# Substitutions in a minibinder for a VbhA domain-containing antitoxin

The target is an antitoxin VbhA domain-containing protein from Planctomycetia, possibly a single domain of it.

Target sequence: MAPVAVSQHRQVLDRFLNPVRDILTPEVAQAIADLRADPITQQRIEDLADRHHEGQLSPDELAEYEALVNGANVMAVLQAKARSVLTRSKTP

Starting binder sequence: SDELKENLEELLIELQYWVDQKEKGKGSKKIIDFYIIALLKNIKEYLEELIGFDDDIKKAFNKIDFKKIDVDKVKDFARKVKEKLKKQ

Structure prediction before any mutation:
Amino acid sequence: MAPVAVSQHRQVLDRFLNPVRDILTPEVAQAIADLRADPITQQRIEDLADRHHEGQLSPDELAEYEALVNGANVMAVLQAKARSVLTRSKTP
Amino acid sequence: SDELKENLEELLIELQYWVDQKEKGKGSKKIIDFYIIALLKNIKEYLEELIGFDDDIKKAFNKIDFKKIDVDKVKDFARKVKEKLKKQ
């Protein structure tokens, strides 16, 4: 079985970031929603993802991959909140 | 609480964004799949917090192969979650 995910507390991250909704202007919210990892990070994700699916990562590479997954989760939560602001600003 | 429901709805909106990117072929398929997987894992944790989570939704999630993301299966899962939330 896959290891029990320590990530079952991800909703704590959401609660921590909920206040972001209150400070974003629509312009800043759009910029956050459009953010992408820099090209070096994107290339690293691509390099590791294929080998991760095949079980070919060294222990250090696996730790890096897991950190990238965690970064993606943070970014996704932030971007979801930004998109929520954009949705609310478009429906007065 | 309503806060958990609202946060889950936000994640579903973001998931739809990345599914749209995949369907339009905009950007790196590996990067898009990486974000879809991250969002699916996040949504799964929310669903596990909701005691009594629907077996239909669990089955839809389990049909998704993370090694080869099929947008139709992701959309089916998202639709079932959305329908459940609307009935709340």
């Amino acid at each position: 079985m896959a290891p029990v995910a320590v990530s079952q507390h991800r909703q704590v991250l959401d609660r921590f970031l909920n206040p972001v909704r209150d400070i974003l202007t629509p312009e800043v919210a759009q910029a956050i929603a459009d953010l992408r990892a820099d090209p070096i990070t994107q290339q690293r994700i691509e390099d590791l993802a294929d080998r991760h699916h095949e079980g070919q990562l060294s222990p250090d590479e696996l730790a890096e991959y897991e950190a990238l997954v965690n970064g993606a989760n943070v970014m996704a939560v932030l971007q979801a909140k930004a998109r929520s602001v954009l949705t609310r600003s478009k429906t007065p | 609480s309503d806060e958990l429901k609202e946060n889950l709805e936000e994640l579903l909106i973001e998931l739809q964004y990345w599914v749209d990117q995949k369907e339009k072929g905009k950007g790196s398929k590996k990067i898009i799949d990486f974000y879809i997987i991250a969002l699916l894992k996040n949504i799964k944790e929310y669903l596990e917090e909701l005691i009594g989570f629907d077996d239909d939704i669990k089955k839809a999630f389990n049909k998704i192969d993370f090694k080869k993301i099929d947008v139709d299966k992701v959309k089916d899962f998202a639709r079932k979650v959305k329908e459940k939330l609307k009935k709340q």

All structures and outcomes here are computed predictions of the binding interface, not measurements.

## Trial 1: glutamate 49 to arginine

Calculations indicate that changing glutamate 49 to arginine, in the binder's second helix, is neutral toward complex formation. Glu49 hydrogen-bonds to and rests against target Gln11. Arg49 loses the bond but lies against both Gln11 and Gln8, apparently an even trade. The starting design remains the running best.

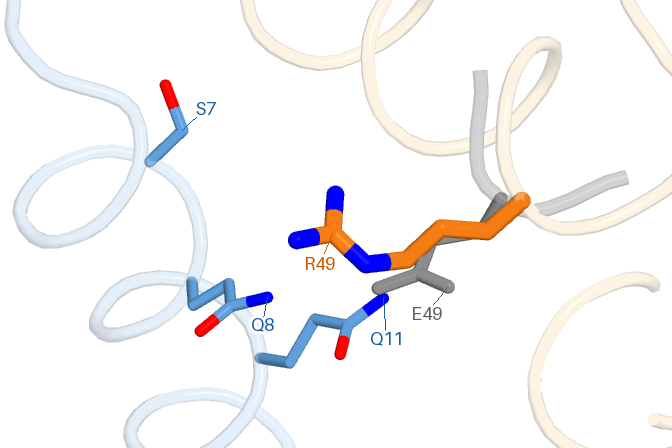
Glutamate 49 to arginine near target Ser7, Gln8 and Gln11, with the old side chain gray, the new one orange and target residues blue. Here and below, any dashes link polar atoms that lie close in one sampled model; the text goes by what most predictions agree on, which may be fewer bonds.

## Trial 2: glutamate 3 to arginine

For the glutamate 3 to arginine variant, predicted binding persists essentially unchanged. Glu3, early in the binder's first helix, hydrogen-bonds to target Asn18, whereas Arg3 finds no lasting partner. That bond seems dispensable, and the running best keeps Glu3.

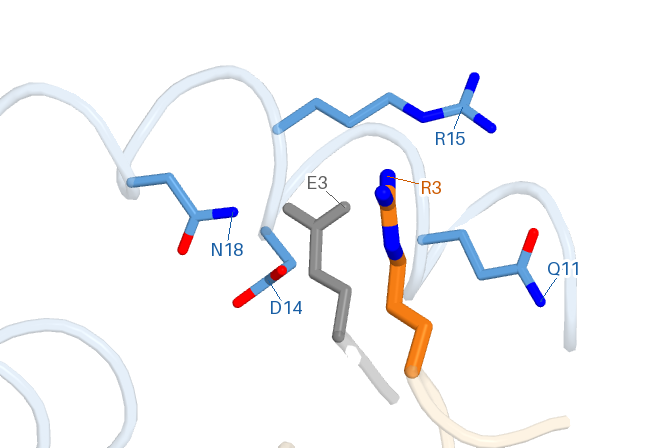
Glutamate 3 to arginine near target Gln11, Asp14, Arg15 and Asn18.

## Trial 3: asparagine 7 to glutamine

With asparagine 7 changed to glutamine, the modelled interface becomes neither stronger nor weaker. Asn7, in the first helix, touches target Asp14 and hydrogen-bonds to target Arg21. The longer amide bonds to Asp14 instead, while binder Tyr46 loses its own bond to that residue. The changes may cancel, and Asn7 stays.

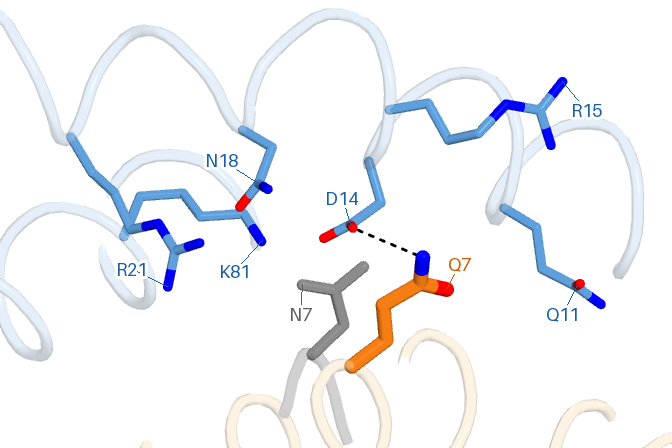
Asparagine 7 to glutamine near target Asp14, Asn18, Arg21 and Lys81.

## Trial 4: lysine 67 to alanine

Calculations indicate that changing lysine 67 to alanine, in a binder loop, has little effect on complex formation. Both side chains touch target His53, which suggests that lysine's length and charge add little. The substitution is not carried forward.

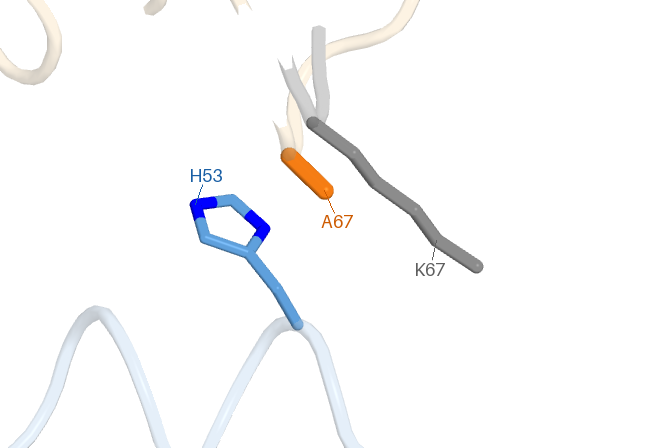
Lysine 67 to alanine beside target His53.

## Trial 5: isoleucine 31 to tyrosine

For the isoleucine 31 to tyrosine variant, binding is predicted to improve. Ile31, in the second helix, sits against target Gln42, Ile45 and Glu46. Tyr31 gives up Glu46 but extends to the target loop at Arg36 and Ala37, hydrogen-bonding to the Ala37 backbone. A ring with a polar tip likely suits this site by covering Ile45 while reaching the loop's main chain. Tyr31 joins the running best.

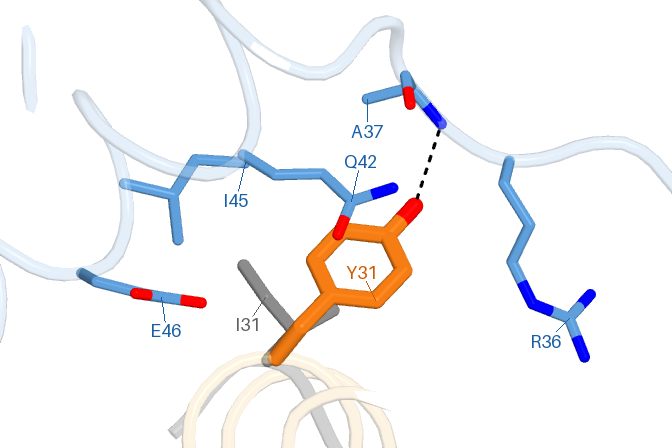
Isoleucine 31 to tyrosine among target Arg36, Ala37, Gln42, Ile45 and Glu46.

## Trial 6: tyrosine 17 to aspartate

With tyrosine 17 changed to aspartate, the modelled interface becomes weaker. Tyr17, in the first helix, lies against target Arg83 and hydrogen-bonds to target Arg36. Asp17 forms a salt bridge with Arg83 but no longer reaches Arg36. The charge pair apparently cannot replace a broad aromatic side chain, so Tyr17 stays.

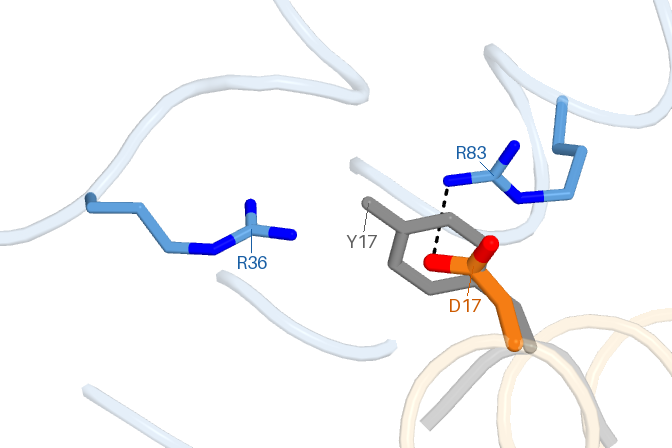
Tyrosine 17 to aspartate near target Arg36 and Arg83.

## Trial 7: tryptophan 18 to glutamine

Calculations indicate that changing tryptophan 18 to glutamine disfavors complex formation. Trp18, in the first helix, rests on target Arg36, while Gln18 makes no persistent contact with the target. An indole offers arginine a wide, electron-rich face, which a small amide probably cannot match. The running best keeps Trp18.

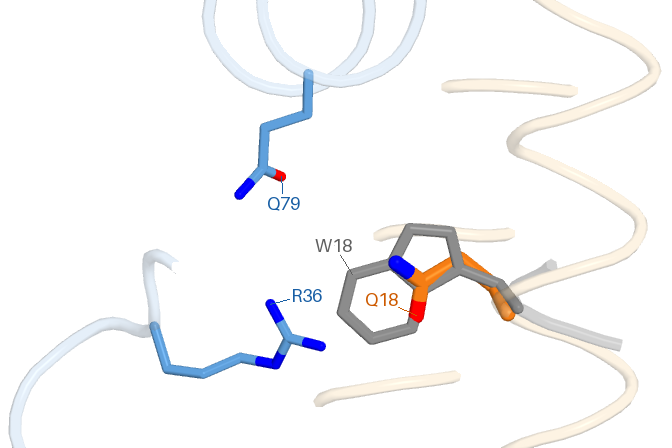
Tryptophan 18 to glutamine near target Arg36 and Gln79.

## Trial 8: asparagine 42 to phenylalanine

For the asparagine 42 to phenylalanine variant, binding is expected to improve. Asn42, in the second helix, hydrogen-bonds to target Arg10. Phe42 instead packs against Arg10, Asn73 and Val77, and nearby binder Glu45 gains contacts with target Gln8 and Gln11. Covering this partly nonpolar patch seems worth more than the lost bond. Phe42 is carried forward alongside Tyr31.

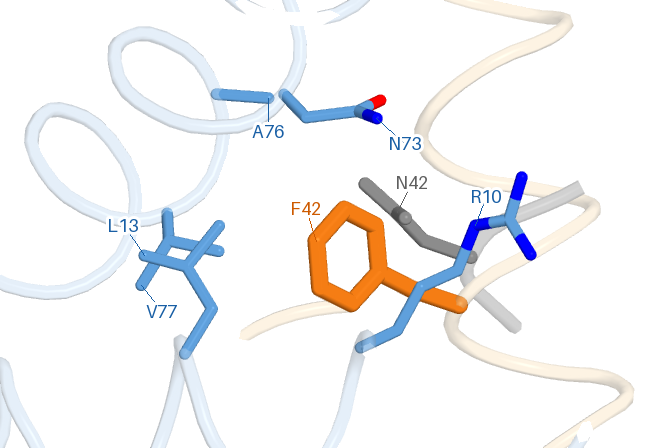
Asparagine 42 to phenylalanine among target Arg10, Leu13, Asn73, Ala76 and Val77.

## Trial 9: glutamate 45 to serine

With glutamate 45 changed to serine, the computed interface weakens. Glu45, in the second helix, lies along target Gln8, Arg10 and Gln11, forms a salt bridge with Arg10, and hydrogen-bonds to the backbone of Arg10 and Gln11. Ser45 manages only a hydrogen bond to Arg10. Serine is probably too short to hold this stretch of the target, and Glu45 stays.

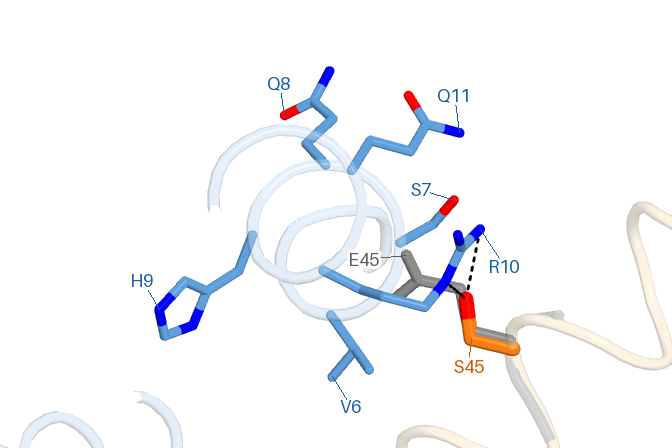
Glutamate 45 to serine beside target Val6 through Gln11.

## Trial 10: lysine 67 to aspartate

Calculations indicate that changing lysine 67 to aspartate favors complex formation. Asp67 keeps the loop's contact with target His53 and adds a hydrogen bond to it. Elsewhere, backbone hydrogen bonds link binder Lys26 to target Arg36 and binder Lys30 to target Glu46. Since alanine was neutral here, the gain more likely comes from adding an acceptor than from removing lysine. Asp67 enters the running best.

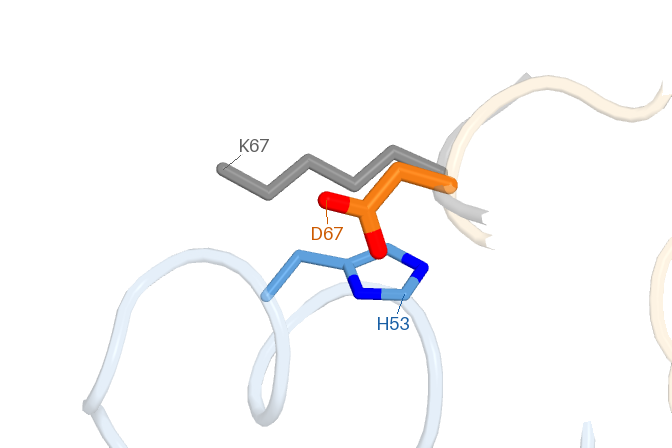
Lysine 67 to aspartate beside target His53.

## Trial 11: tyrosine 17 to leucine

For the tyrosine 17 to leucine variant, predicted binding deteriorates. In the running best, Tyr17 now contacts only target Arg83, and Leu17 does the same, so the direct contacts do not explain the loss. Elsewhere, binder Asn7 and Lys26 lose hydrogen bonds. Together with the aspartate result, this suggests a preference for tyrosine's flat ring against the arginine. Tyr17 is retained.

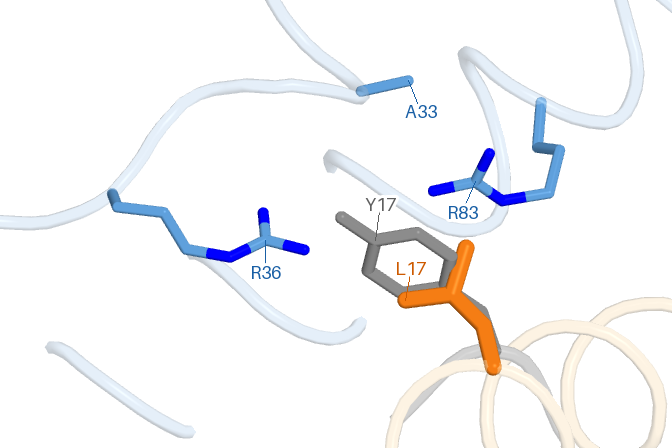
Tyrosine 17 to leucine near target Ala33, Arg36 and Arg83.

## Trial 12: glutamate 45 to serine, with Asp67 present

With glutamate 45 changed to serine in this background, the modelled interface again becomes weaker. Glu45 here touches target Ser7, Gln8, Arg10 and Gln11 and bonds to the backbone of the last two, while Ser45 only hydrogen-bonds to Arg10. Binder Glu49 picks up a salt bridge with Arg10 without making up the loss. This points to the backbone bonds and reach of Glu45, which stays.

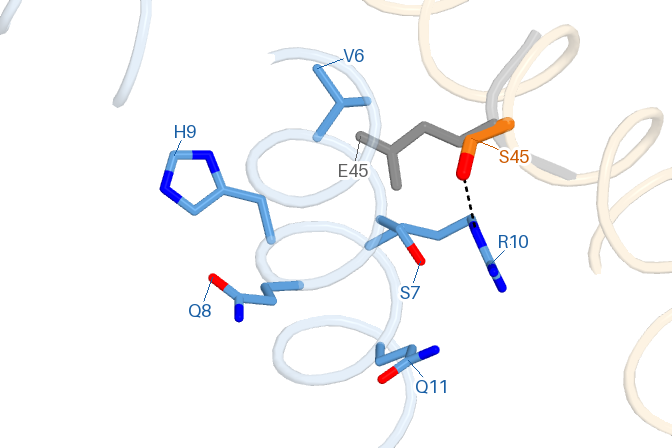
Glutamate 45 to serine in the Asp67 design, beside target Val6 through Gln11.

## Trial 13: glutamate 14 to leucine

Calculations indicate that changing glutamate 14 to leucine strongly disfavors complex formation. Glu14, in the first helix, rests on target Gln79 and Ala80 and forms a salt bridge with Arg83. Leu14 keeps the packing and extends it to Ala76, but cannot pair with the arginine. That charge pair appears to matter far more than extra nonpolar contact. The running best keeps Glu14.

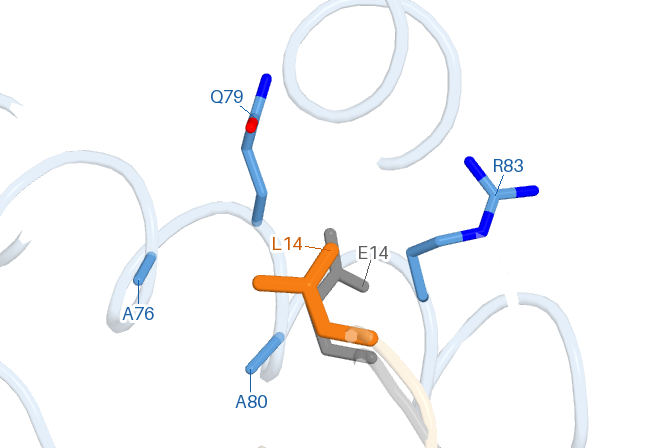
Glutamate 14 to leucine near target Ala76, Gln79, Ala80 and Arg83.

## Trial 14: tyrosine 31 to methionine

For the tyrosine 31 to methionine variant, predicted binding deteriorates sharply. Met31 falls back to target Gln42, Ile45 and Glu46, the original isoleucine's partners, losing Arg36 and the bond to the Ala37 backbone. Binder Gln21 and Lys26 also lose their hydrogen bonds to Arg36. Tyrosine seems to secure this target loop in a way neither aliphatic side chain does, and it stays.

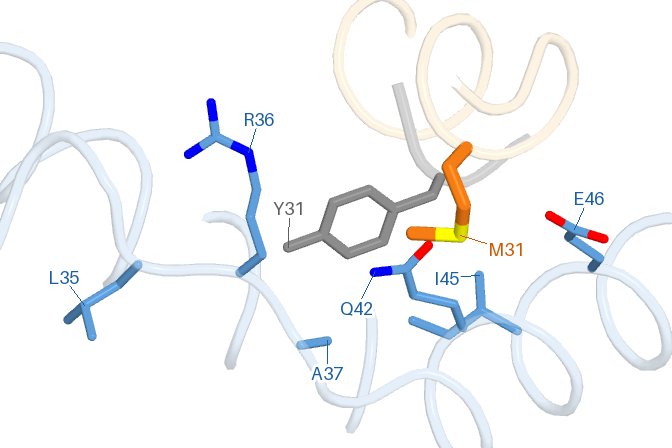
Tyrosine 31 to methionine among target Leu35, Arg36, Ala37, Gln42, Ile45 and Glu46.

## Trial 15: tyrosine 46 to phenylalanine

With tyrosine 46 changed to phenylalanine, the computed interface becomes much weaker. Both rings, on the second helix, lie against target Gln11 and Asp14, but only tyrosine hydrogen-bonds to Asp14. Because the substitution removes just the hydroxyl, that group is likely important, perhaps as a polar partner for a carboxylate the ring partly covers. The glutamine 7 variant lost the same bond without penalty, but there the new amide bonded to Asp14; a similar bond from Asn7 does not compensate here. Tyr46 is retained.

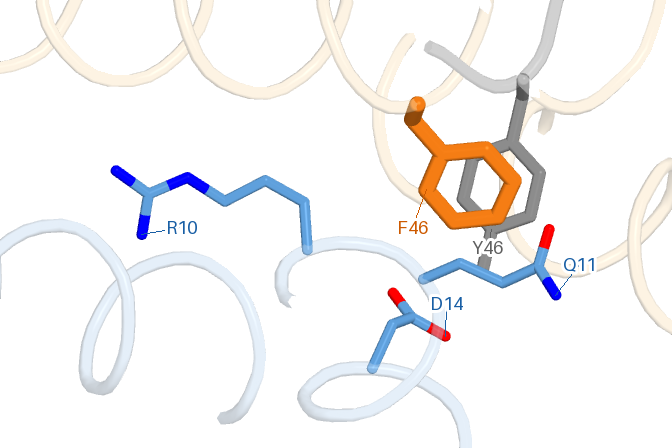
Tyrosine 46 to phenylalanine near target Arg10, Gln11 and Asp14.

## Trial 16: glutamate 10 to aspartate

Calculations indicate that changing glutamate 10 to aspartate is neutral toward complex formation. Glu10, in the first helix, forms salt bridges with target Arg21, Lys81 and Arg88 and hydrogen-bonds to Ser84. The shorter Asp10 keeps all but the Lys81 bridge, so this basic cluster seems to accept either acid. The running best is unchanged.

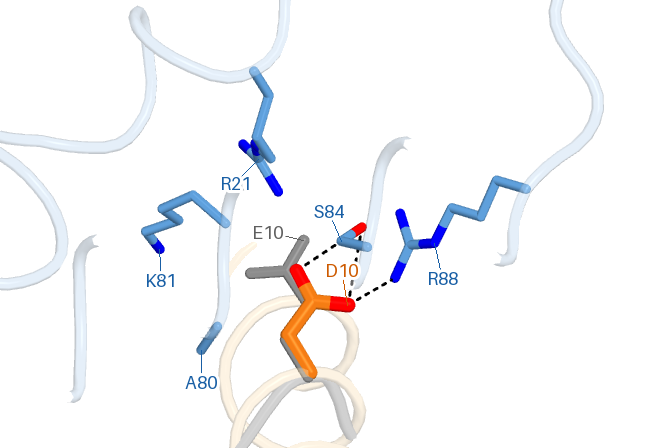
Glutamate 10 to aspartate among target Arg21, Ala80, Lys81, Ser84 and Arg88.

## Trial 17: glutamate 14 to tryptophan

For the glutamate 14 to tryptophan variant, binding is predicted to deteriorate greatly. The variant cannot be placed reliably on the target, so its contacts are unknown. Like leucine, tryptophan lacks the charge to pair with target Arg83, and its bulk may also crowd Gln79 and Ala80. Glu14 stays.

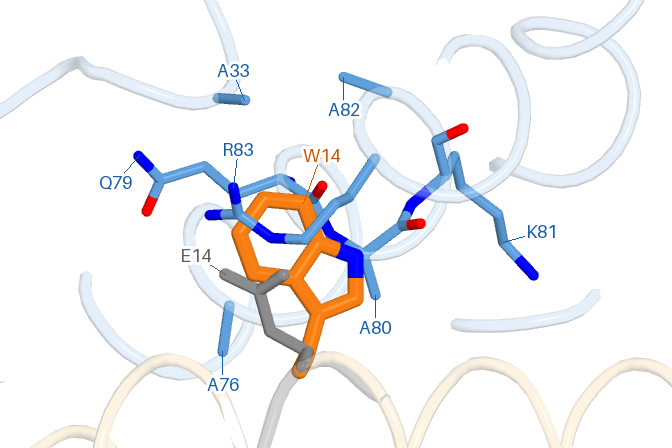
Glutamate 14 to tryptophan, laid onto the earlier design's pose, near target Ala76, Gln79, Ala80 and Arg83.

## Trial 18: asparagine 7 to arginine

With asparagine 7 changed to arginine, the modelled interface is about as strong as before. Asn7 touches target Asp14 and hydrogen-bonds to Arg21 and Lys81, whereas Arg7 puts a positive charge near those basic residues. Binder Glu10 also loses its bonds to Lys81 and Ser84. The contacts do not explain why this costs so little. Asn7 is kept.

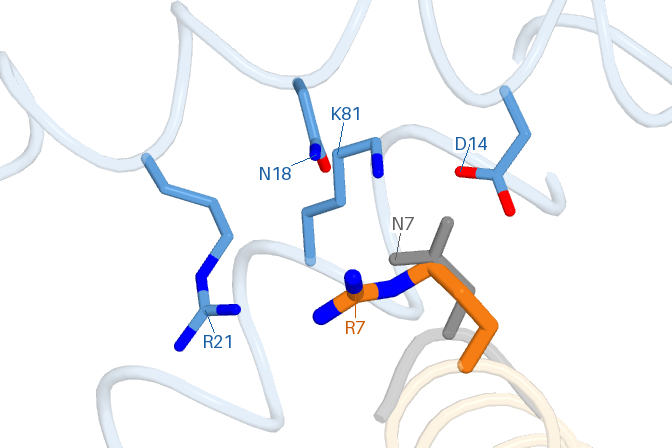
Asparagine 7 to arginine near target Asp14, Asn18, Arg21 and Lys81.

## The final design

The best design overall carries isoleucine 31 to tyrosine, asparagine 42 to phenylalanine and lysine 67 to aspartate. Its interface is modelled with confidence, and its predicted binding is far better than that of the starting design.

Final binder sequence: SDELKENLEELLIELQYWVDQKEKGKGSKKYIDFYIIALLKFIKEYLEELIGFDDDIKKAFNKIDFDKIDVDKVKDFARKVKEKLKKQ

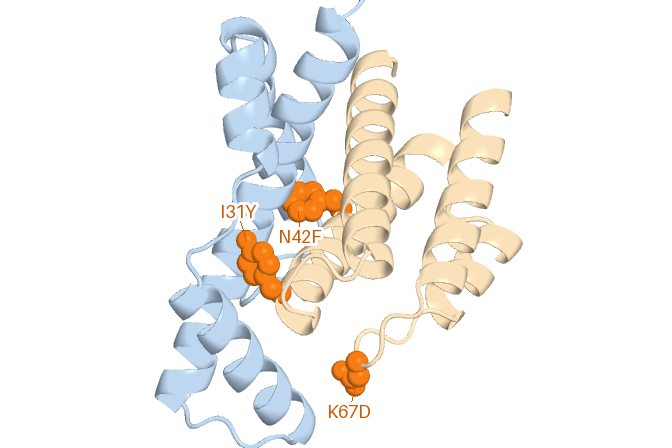
The whole final complex, with the target pale blue, the binder pale orange and the side chains that differ from the start as orange spheres.

## What this target wants from a binder

The predictions favor aromatic side chains on both binder helices. On the first, Tyr17 lies against target Arg83 and Trp18 against target Arg36. On the second, Phe42 covers target Arg10, Asn73 and Val77, while positions 31 and 46 favor tyrosine, which hydrogen-bonds to the target's Ala37 backbone and Asp14, respectively. Binder Phe34, Tyr35 and Leu39 add nonpolar packing, though they are untested.

The predictions also favor well-placed acids on the binder: Glu14 for target Arg83, Glu45 for the backbone of target Arg10 and Gln11, and Asp67 for target His53. Either acid serves at binder position 10, and positions 3, 7 and 49 tolerate the substitutions tried.

The changes to avoid, by these predictions, are above all a nonpolar residue at binder position 14, methionine at 31 and loss of the hydroxyl at 46. Giving up the rings at 17 and 18, or shortening Glu45 to serine, is also expected to weaken binding.